# Side-chain replacements in a nanobody against an MqsA family antitoxin

The target is a type II toxin-antitoxin system MqsA family antitoxin.

Target sequence: MKCVICKNGETKPGRATVTLERQETTLVIKNVPAEVCANCGEEYVDEKAASRLLKTAEEVAQRGVQVDVRSYEAA

Starting nanobody, numbered sequentially like the target: EVQLVESGGGLVQPGGSLRLSCAASGSYISIYPNAWYRQAPGKGRELVAGISRSGRTHYADSVKGRFTISRDNAKNTLYLQMNSLRPEDTAVYYCAFIAVGAETGEPLDYWGQGTLVTVSS

Here is the predicted structure of the unmutated complex.
């Protein structure tokens, strides 16, 4: 797609690292599927991946973990 | 579901300042690039300012040097500081989270309801 932020580039399939903070927990998820702008590098996480990240963040927060670093796992 | 609620709009004289806030719930602001758009009466929505997931900022030429986009990931809130306001800045201002469809790769944006900013003597 055309990049919404810079309006000068096209996005291509790629990967992103997403950091989520919930309560006292920090969750870092590497290799998240995203569209990445070839011009400015902006990262657009897809909605399916976003939903899985939200579920993961909820589960990690319930366990009381302060920091968790993991790689995204596709279904 | 993602919910975005803008606040901070109002009536201000030319040269004045306002700070807009966008409170998010149902998701994390850090998952998406964030943006402020505005829509003046009878016109389409235009991008005012954007902030990347990494914190890089982008501004429309018409607001550069006057507006500052920022966010607080811990408070899940996006901000727009507007200084040196002009009558042409009058518009409804919207915050947005910018996503893509998983199988389509097409834009899938989340929007708030907007907050009105009026700049008038």
């Amino acid at each position: 797609m055309k990049c919404v932020i810079c309006k000068n580039g096209e996005t291509k399939p790629g990967r992103a690292t997403v950091t989520l903070e919930r309560q006292e927990t920090t969750l870092v998820i590497k290799n998240v599927p995203a569209e990445v702008c070839a011009n400015c590098g902006e990262e657009y996480v897809d909605e399916k991946a976003a939903s899985r990240l939200l579920k993961t963040a909820e589960e990690v927060a319930q366990r009381g973990v302060q920091v968790d670093v993991r790689s995204y796992e596709a279904a | 579901e993602v919910q975005l609620v803008e606040s901070g709009g109002g009536l201000v004289q030319p040269g004045g300042s306002l700070r807009l806030s966008c409170a998010a719930s149902g998701s994390y602001i850090s998952i998406y690039p964030n943006a402020w758009y505005r829509q003046a009466p009878g016109k389409g929505r235009e991008l005012v300012a954007g902030i990347s997931r990494s914190g890089r900022t982008h501004y429309a030429d018409s607001v550069k040097g006057r507006f500052t986009i920022s966010r607080d990931n811990a408070k899940n809130t996006l901000y727009l500081q507007m200084n040196s306001l002009r009558p042409e800045d009058t518009a409804v201002y919207y915050c947005a989270f910018i996503a893509v469809g998983a199988e389509t790769g097409e834009p899938l944006d989340y929007w708030g309801q907007g907050t009105l900013v009026t700049v008038s003597s």

All structures and outcomes here are computed rather than measured, so real binding may differ.

## S30F + P33R

Problem: What happens when the starting design, our first incumbent, takes S30F + P33R in CDR1?

Solution: Predicted affinity falls sharply. In the incumbent, S30 hydrogen-bonds to the backbone of target T19, and P33 rests against target I5, E42 and Y44. The variant cannot be placed reliably on the target. Both new side chains may be too bulky, but their effects cannot be separated.

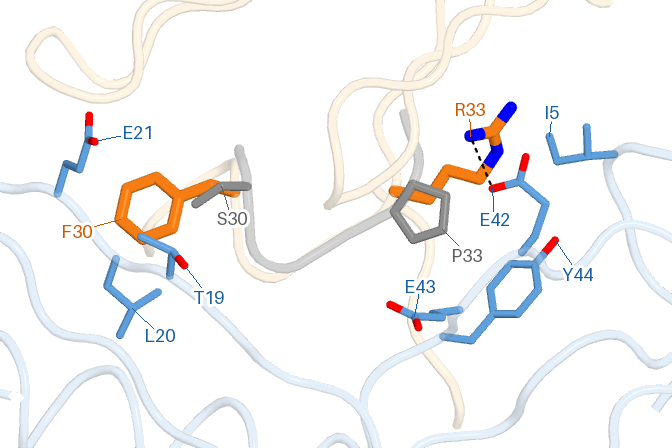
S30F + P33R near target T19, I5, E42 and Y44, with old side chains gray, new ones orange and target residues blue. Each close-up shows one of several predicted models, with close polar atoms joined by dashes; the text goes by what most predictions agree on, which may be fewer bonds.

## L108K

Problem: How does L108K, in CDR3, affect the interface?

Solution: The predicted effect is neutral. Lysine lies against target E47, as leucine does, but forms no salt bridge despite its opposite charge. The incumbent stays.

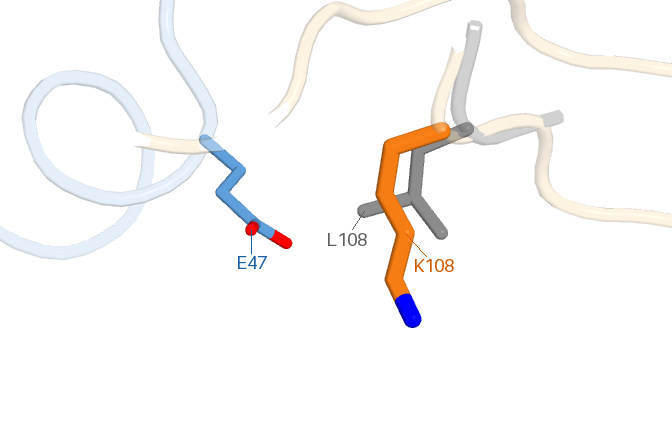
L108K beside target E47.

## Y28A

Problem: What follows from removing a CDR1 ring with Y28A?

Solution: Predicted affinity holds steady. Tyrosine covers target L20, R22, L54 and A57, whereas alanine only grazes L20 and L54. Binder S27 also loses target L54, while binder R53 gains target V45. The ring appears dispensable despite its broad footprint, though the incumbent keeps it.

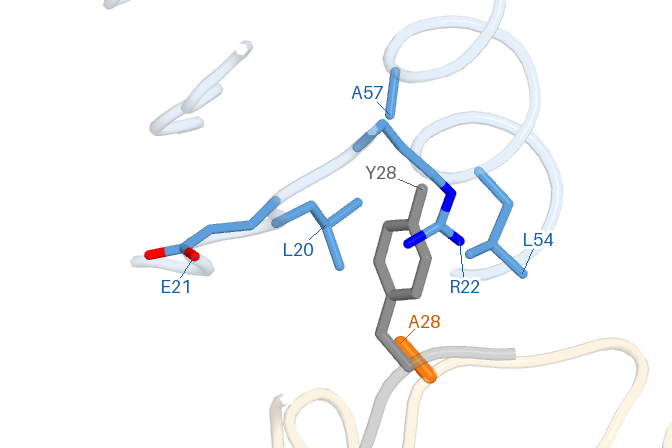
Y28A with target L20, R22, L54 and A57.

## I31Y

Problem: How does the CDR1 replacement I31Y fare?

Solution: It is predicted to impair binding. Isoleucine sits in a hydrophobic patch formed by target L20, V45, A50 and L54, and with tyrosine no dependable binding arrangement emerges. The larger, hydroxyl-bearing ring probably fits this patch poorly.

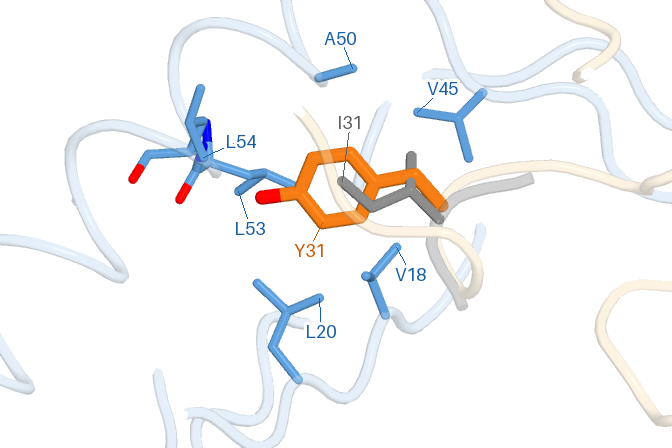
I31Y among target L20, V45, A50 and L54.

## I31E + N34Y

Problem: What does I31E + N34Y do in CDR1?

Solution: The predicted effect is strongly negative, and the variant's position on the target is uncertain. Burying a carboxylate in the nonpolar patch that holds I31 would be costly. Binder N34 has no persistent target contact, but a tyrosine there could disturb the loop, so glutamate cannot take all the blame.

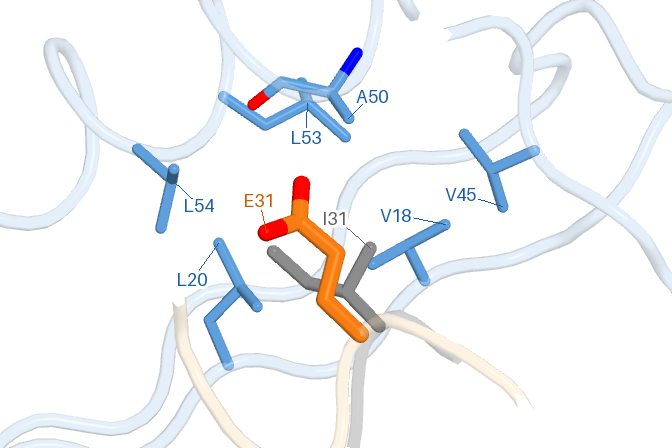
I31E with target L20, V45, A50 and L54.

## A102Y

Problem: What does a CDR3 ring, introduced by A102Y, change?

Solution: Predicted affinity barely moves. Tyrosine touches target K48 just as alanine does and finds no further partner, suggesting that the added bulk faces solvent. Alanine stays.

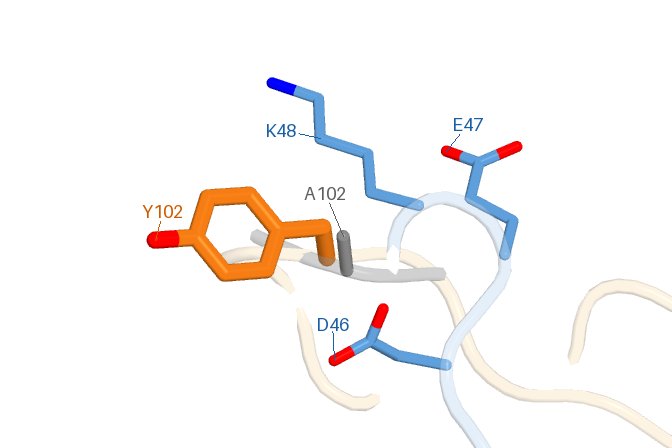
A102Y beside target K48.

## P33H

Problem: How does the complex respond to P33H in CDR1?

Solution: The modelled interface is about as good as before. Histidine keeps proline's contacts with target I5, E42 and Y44 and adds a hydrogen bond to the backbone of target E43. Binder S27, Y28 and I31 gain contacts with target R22, E21 and L53, respectively, while binder R53 loses its packing against target E43. Extra contacts need not mean a net gain, and proline remains.

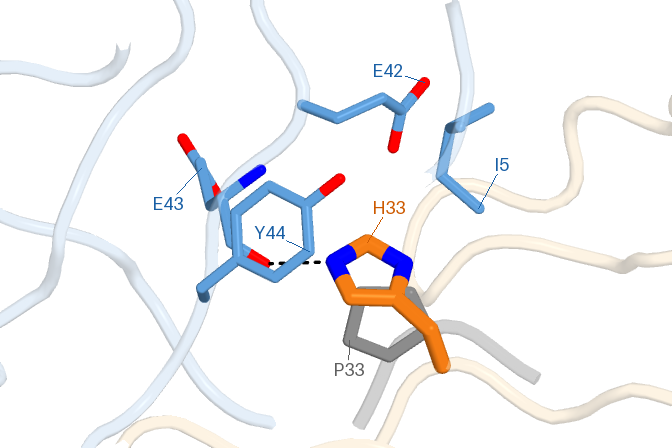
P33H with target I5, E42, E43 and Y44.

## I98L

Problem: What comes of exchanging isomers in CDR3 with I98L?

Solution: Predicted affinity rises. Both side chains nestle against target V4 and Y44, so the contacts do not explain the difference. Leucine branches farther from the backbone and may fit this hydrophobic surface more comfortably. I98L enters the incumbent.

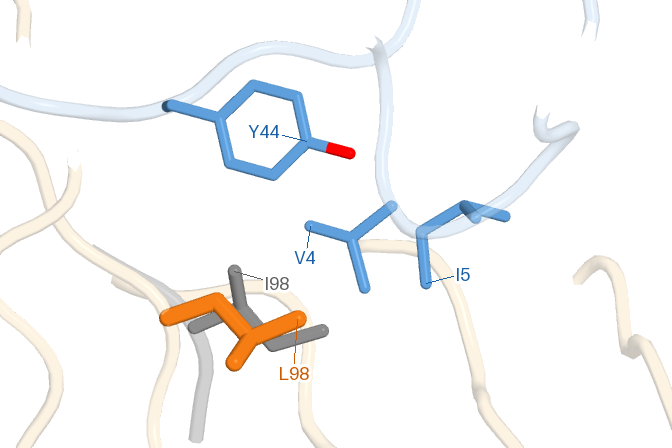
I98L against target V4 and Y44.

## R53F

Problem: What is the effect of R53F in CDR2?

Solution: The modelled interface deteriorates severely. R53 forms a salt bridge with target E43, hydrogen-bonds to the backbone of target T17, and bonds through its own backbone to target E42. Phenylalanine touches target A16, T17, V18, E43 and V45 but makes none of those bonds. Binder I31 and P33 also lose contacts, although binder R56 gains a bond to the backbone of target G41. Nonpolar packing seems a poor substitute for arginine's polar network.

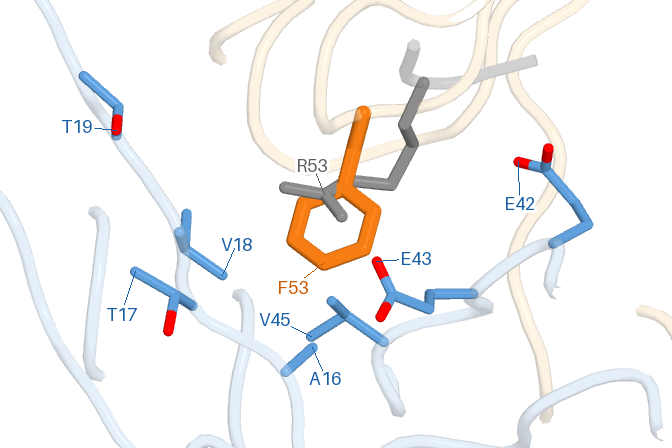
R53F near target A16, T17, V18, E42 and E43.

## P33S + A99S

Problem: What do serines in CDR1 and CDR3, P33S + A99S, achieve together?

Solution: Predicted affinity is essentially unchanged. S33 hydrogen-bonds to target E42 and the backbone of E43, but gives up proline's packing with target I5 and Y44. S99 bonds to the backbone of target V45 and E47, where alanine only skims V45. Binder V100 loses its backbone bond to target V45. Gains and losses may cancel, and neither replacement is kept.

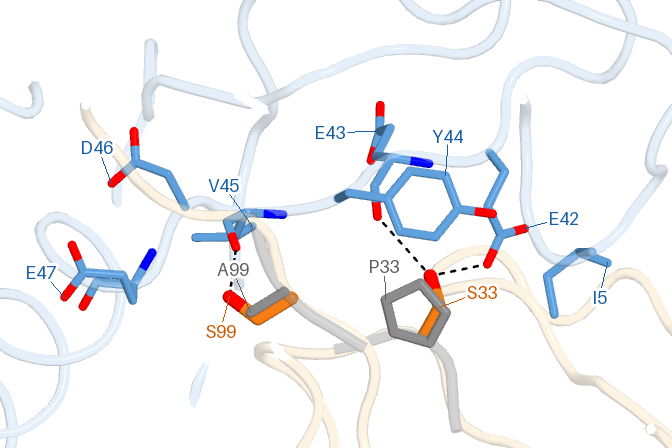
P33S + A99S with target E42, E43, Y44, V45 and E47.

## Y32F + S52H

Problem: How does Y32F + S52H, spanning CDR1 and CDR2, compare with the incumbent?

Solution: The predicted effect is negligible. F32 preserves tyrosine's contact with target A50 without the hydroxyl. Where S52 only brushes target I5 and E42, histidine presses against both, reaches target C40 and hydrogen-bonds to E42. Binder H58 and L98 gain contacts with target I5 as binder P33 loses its own. This richer network brings no computed advantage, and the incumbent stands.

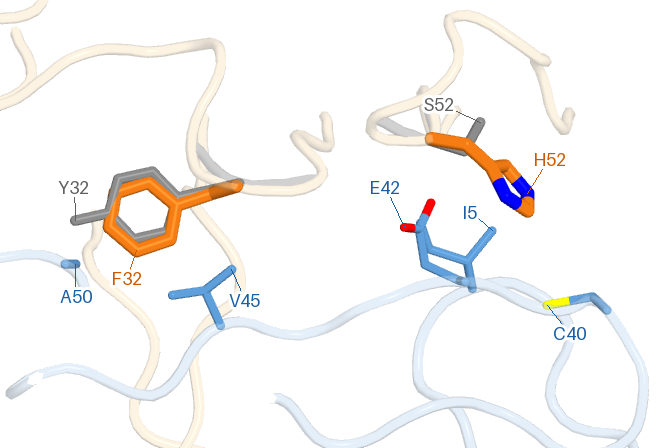
Y32F + S52H with target A50, I5, C40 and E42.

## G105T + D109Y

Problem: What happens to the complex with G105T + D109Y in CDR3?

Solution: The pair is computed to be favorable. T105, like glycine, only grazes target M1 and E35. Y109 lightly touches target V4, whereas aspartate has no lasting partner. Binder L98 gains target I5 and binder P107 gains target V4, while binder P33 and A102 lose target I5 and D46, respectively. CDR3 may settle better against the target's nonpolar N-terminus, though neither replacement can be credited alone. Both join the incumbent.

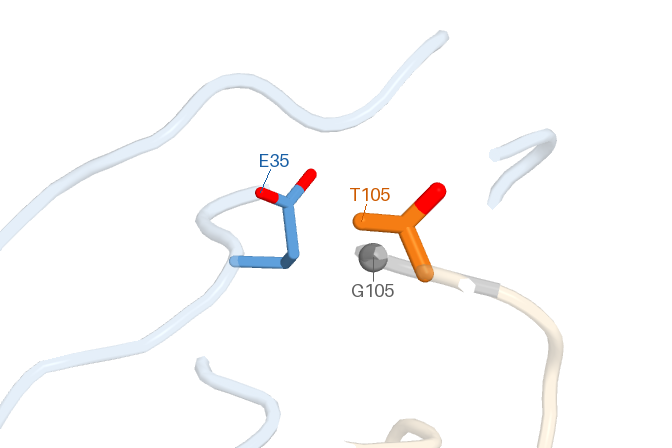
G105T near target E35.

## Y28R + Y110E

Problem: What results from putting charges into CDR1 and CDR3 with Y28R + Y110E?

Solution: Predicted affinity falls steeply. Of tyrosine's partners, R28 retains only target L54, and E110 loses the faint contact of Y110 with target E47. Binder S27 and R53 lose target L54 and V18, respectively. Since Y28A is tolerated, losing the ring at 28 is an unlikely explanation by itself. Repulsion is plausible at either site, with R28 near target R22 and E110 near target E47.

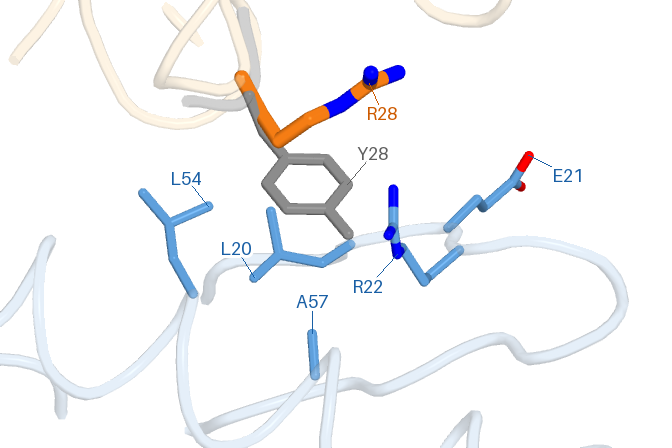
Y28R with target L20, R22, L54 and A57.

## Y109R

Problem: What does revisiting CDR3 with Y109R reveal?

Solution: Predicted affinity stays level. Arginine leans more fully on target V4 than tyrosine does, perhaps through its aliphatic stem. An aromatic ring therefore seems unnecessary here, but Y109 remains in the incumbent.

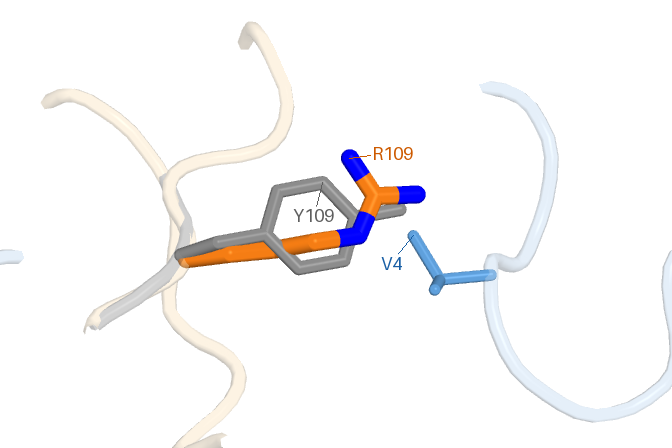
Y109R beside target V4.

## Y32W + L98E

Problem: How does Y32W + L98E, in CDR1 and CDR3, perform?

Solution: The combination is computed to be unfavorable. W32 keeps target A50 and adds packing and a hydrogen bond to the backbone at target V45. E98 keeps target V4 but loses leucine's contacts with target I5 and Y44. Binder R53 loses target V18, and binder V100 its backbone bond to target V45. A charge on the hydrophobic surface at 98 is a likely cost, although tryptophan may contribute.

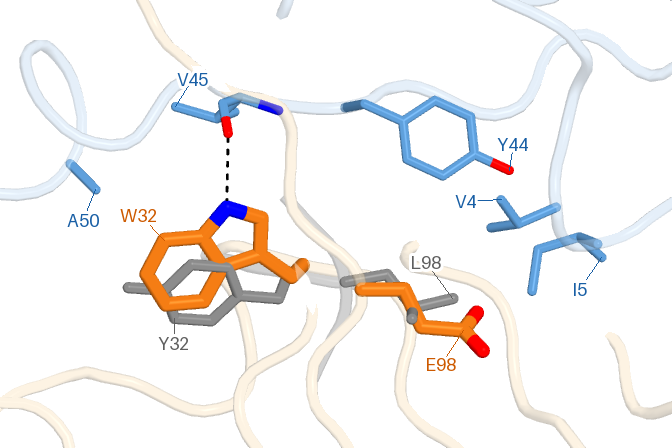
Y32W + L98E with target V45, A50, V4, I5 and Y44.

## S27F

Problem: What does enlarging a CDR1 side chain with S27F do?

Solution: It is predicted to impair binding greatly. Serine sits against target L54, but phenylalanine hardly reaches it, and binder I31 loses L54 too. Other variants shed the S27 contact without penalty, so the ring may instead be displacing CDR1 from the target helix.

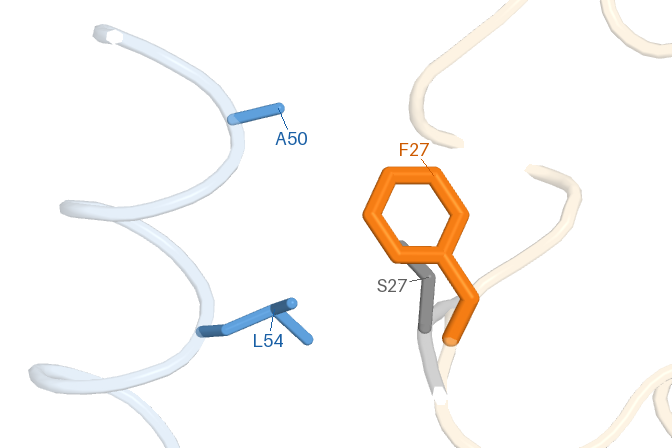
S27F near target A50 and L54.

## S30I + R53Y

Problem: How does the interface respond to S30I + R53Y, across CDR1 and CDR2?

Solution: The predicted effect is heavily negative. I30 lacks serine's hydrogen bond to the backbone of target T19 and only skims target T19 and L20. Y53 touches target A16 and hydrogen-bonds to target E43, but the salt bridge and the bonds to target T17 and E42 disappear. Binder Y28 gains a bond to target R22. The result echoes R53F, though either replacement could contribute.

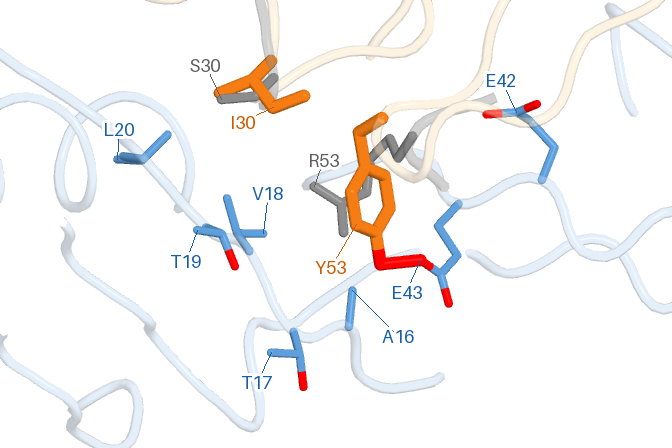
S30I + R53Y with target T19, L20, A16, T17 and E43.

## A99S

Problem: What does A99S do on its own in CDR3?

Solution: The modelled interface improves. Alanine only brushes target Y44 and V45, whereas serine hydrogen-bonds to the backbone of V45. Binder V100 loses its own bond to that backbone, and binder A102 regains target D46. A small hydroxyl seems well suited to this spot. The earlier neutral result could reflect either P33S or the different CDR3 background. A99S is carried forward.

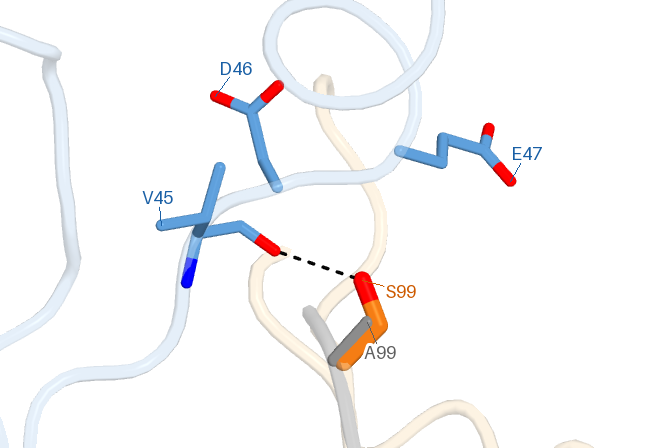
A99S with target V45, D46 and E47.

## What the target asks of a binder

The best design carries I98L + A99S + G105T + D109Y, all in CDR3. Its complex is modelled with confidence, and its predicted affinity is far above that of the start.

Final sequence: EVQLVESGGGLVQPGGSLRLSCAASGSYISIYPNAWYRQAPGKGRELVAGISRSGRTHYADSVKGRFTISRDNAKNTLYLQMNSLRPEDTAVYYCAFLSVGAETTEPLYYWGQGTLVTVSS

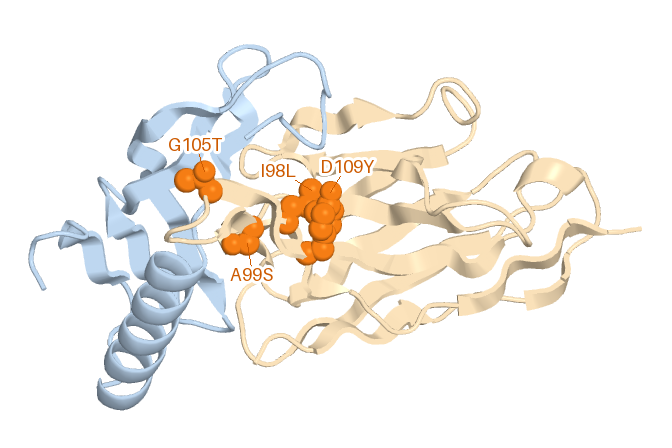
The final complex, with the target pale blue, the binder pale orange and side chains that differ from the start as orange spheres.

The predictions favor aliphatic side chains on the target's nonpolar patches: isoleucine at binder 31, against target L20, V45, A50 and L53, and leucine at binder 98, against target I5 and Y44. They favor polar partners for exposed target backbone: serine at 99 for target V45, and arginine at 53 for target T17 and the charge of E43. Serine at 30, bonded to target T19, is worth retaining, although it is only replaced in pairs. T105 and Y109 are supported together. Binder V100, R56 and H58 also form part of the interface but are untested.

Binder positions 102, 108 and 109 tolerate quite different side chains, as do 28 for alanine and 33 for histidine. The predictions argue against the rings tried at 27, 31 and 53 and, less certainly because they come in pairs, against glutamate at 31, 98 or 110 and arginine at 28 or 33.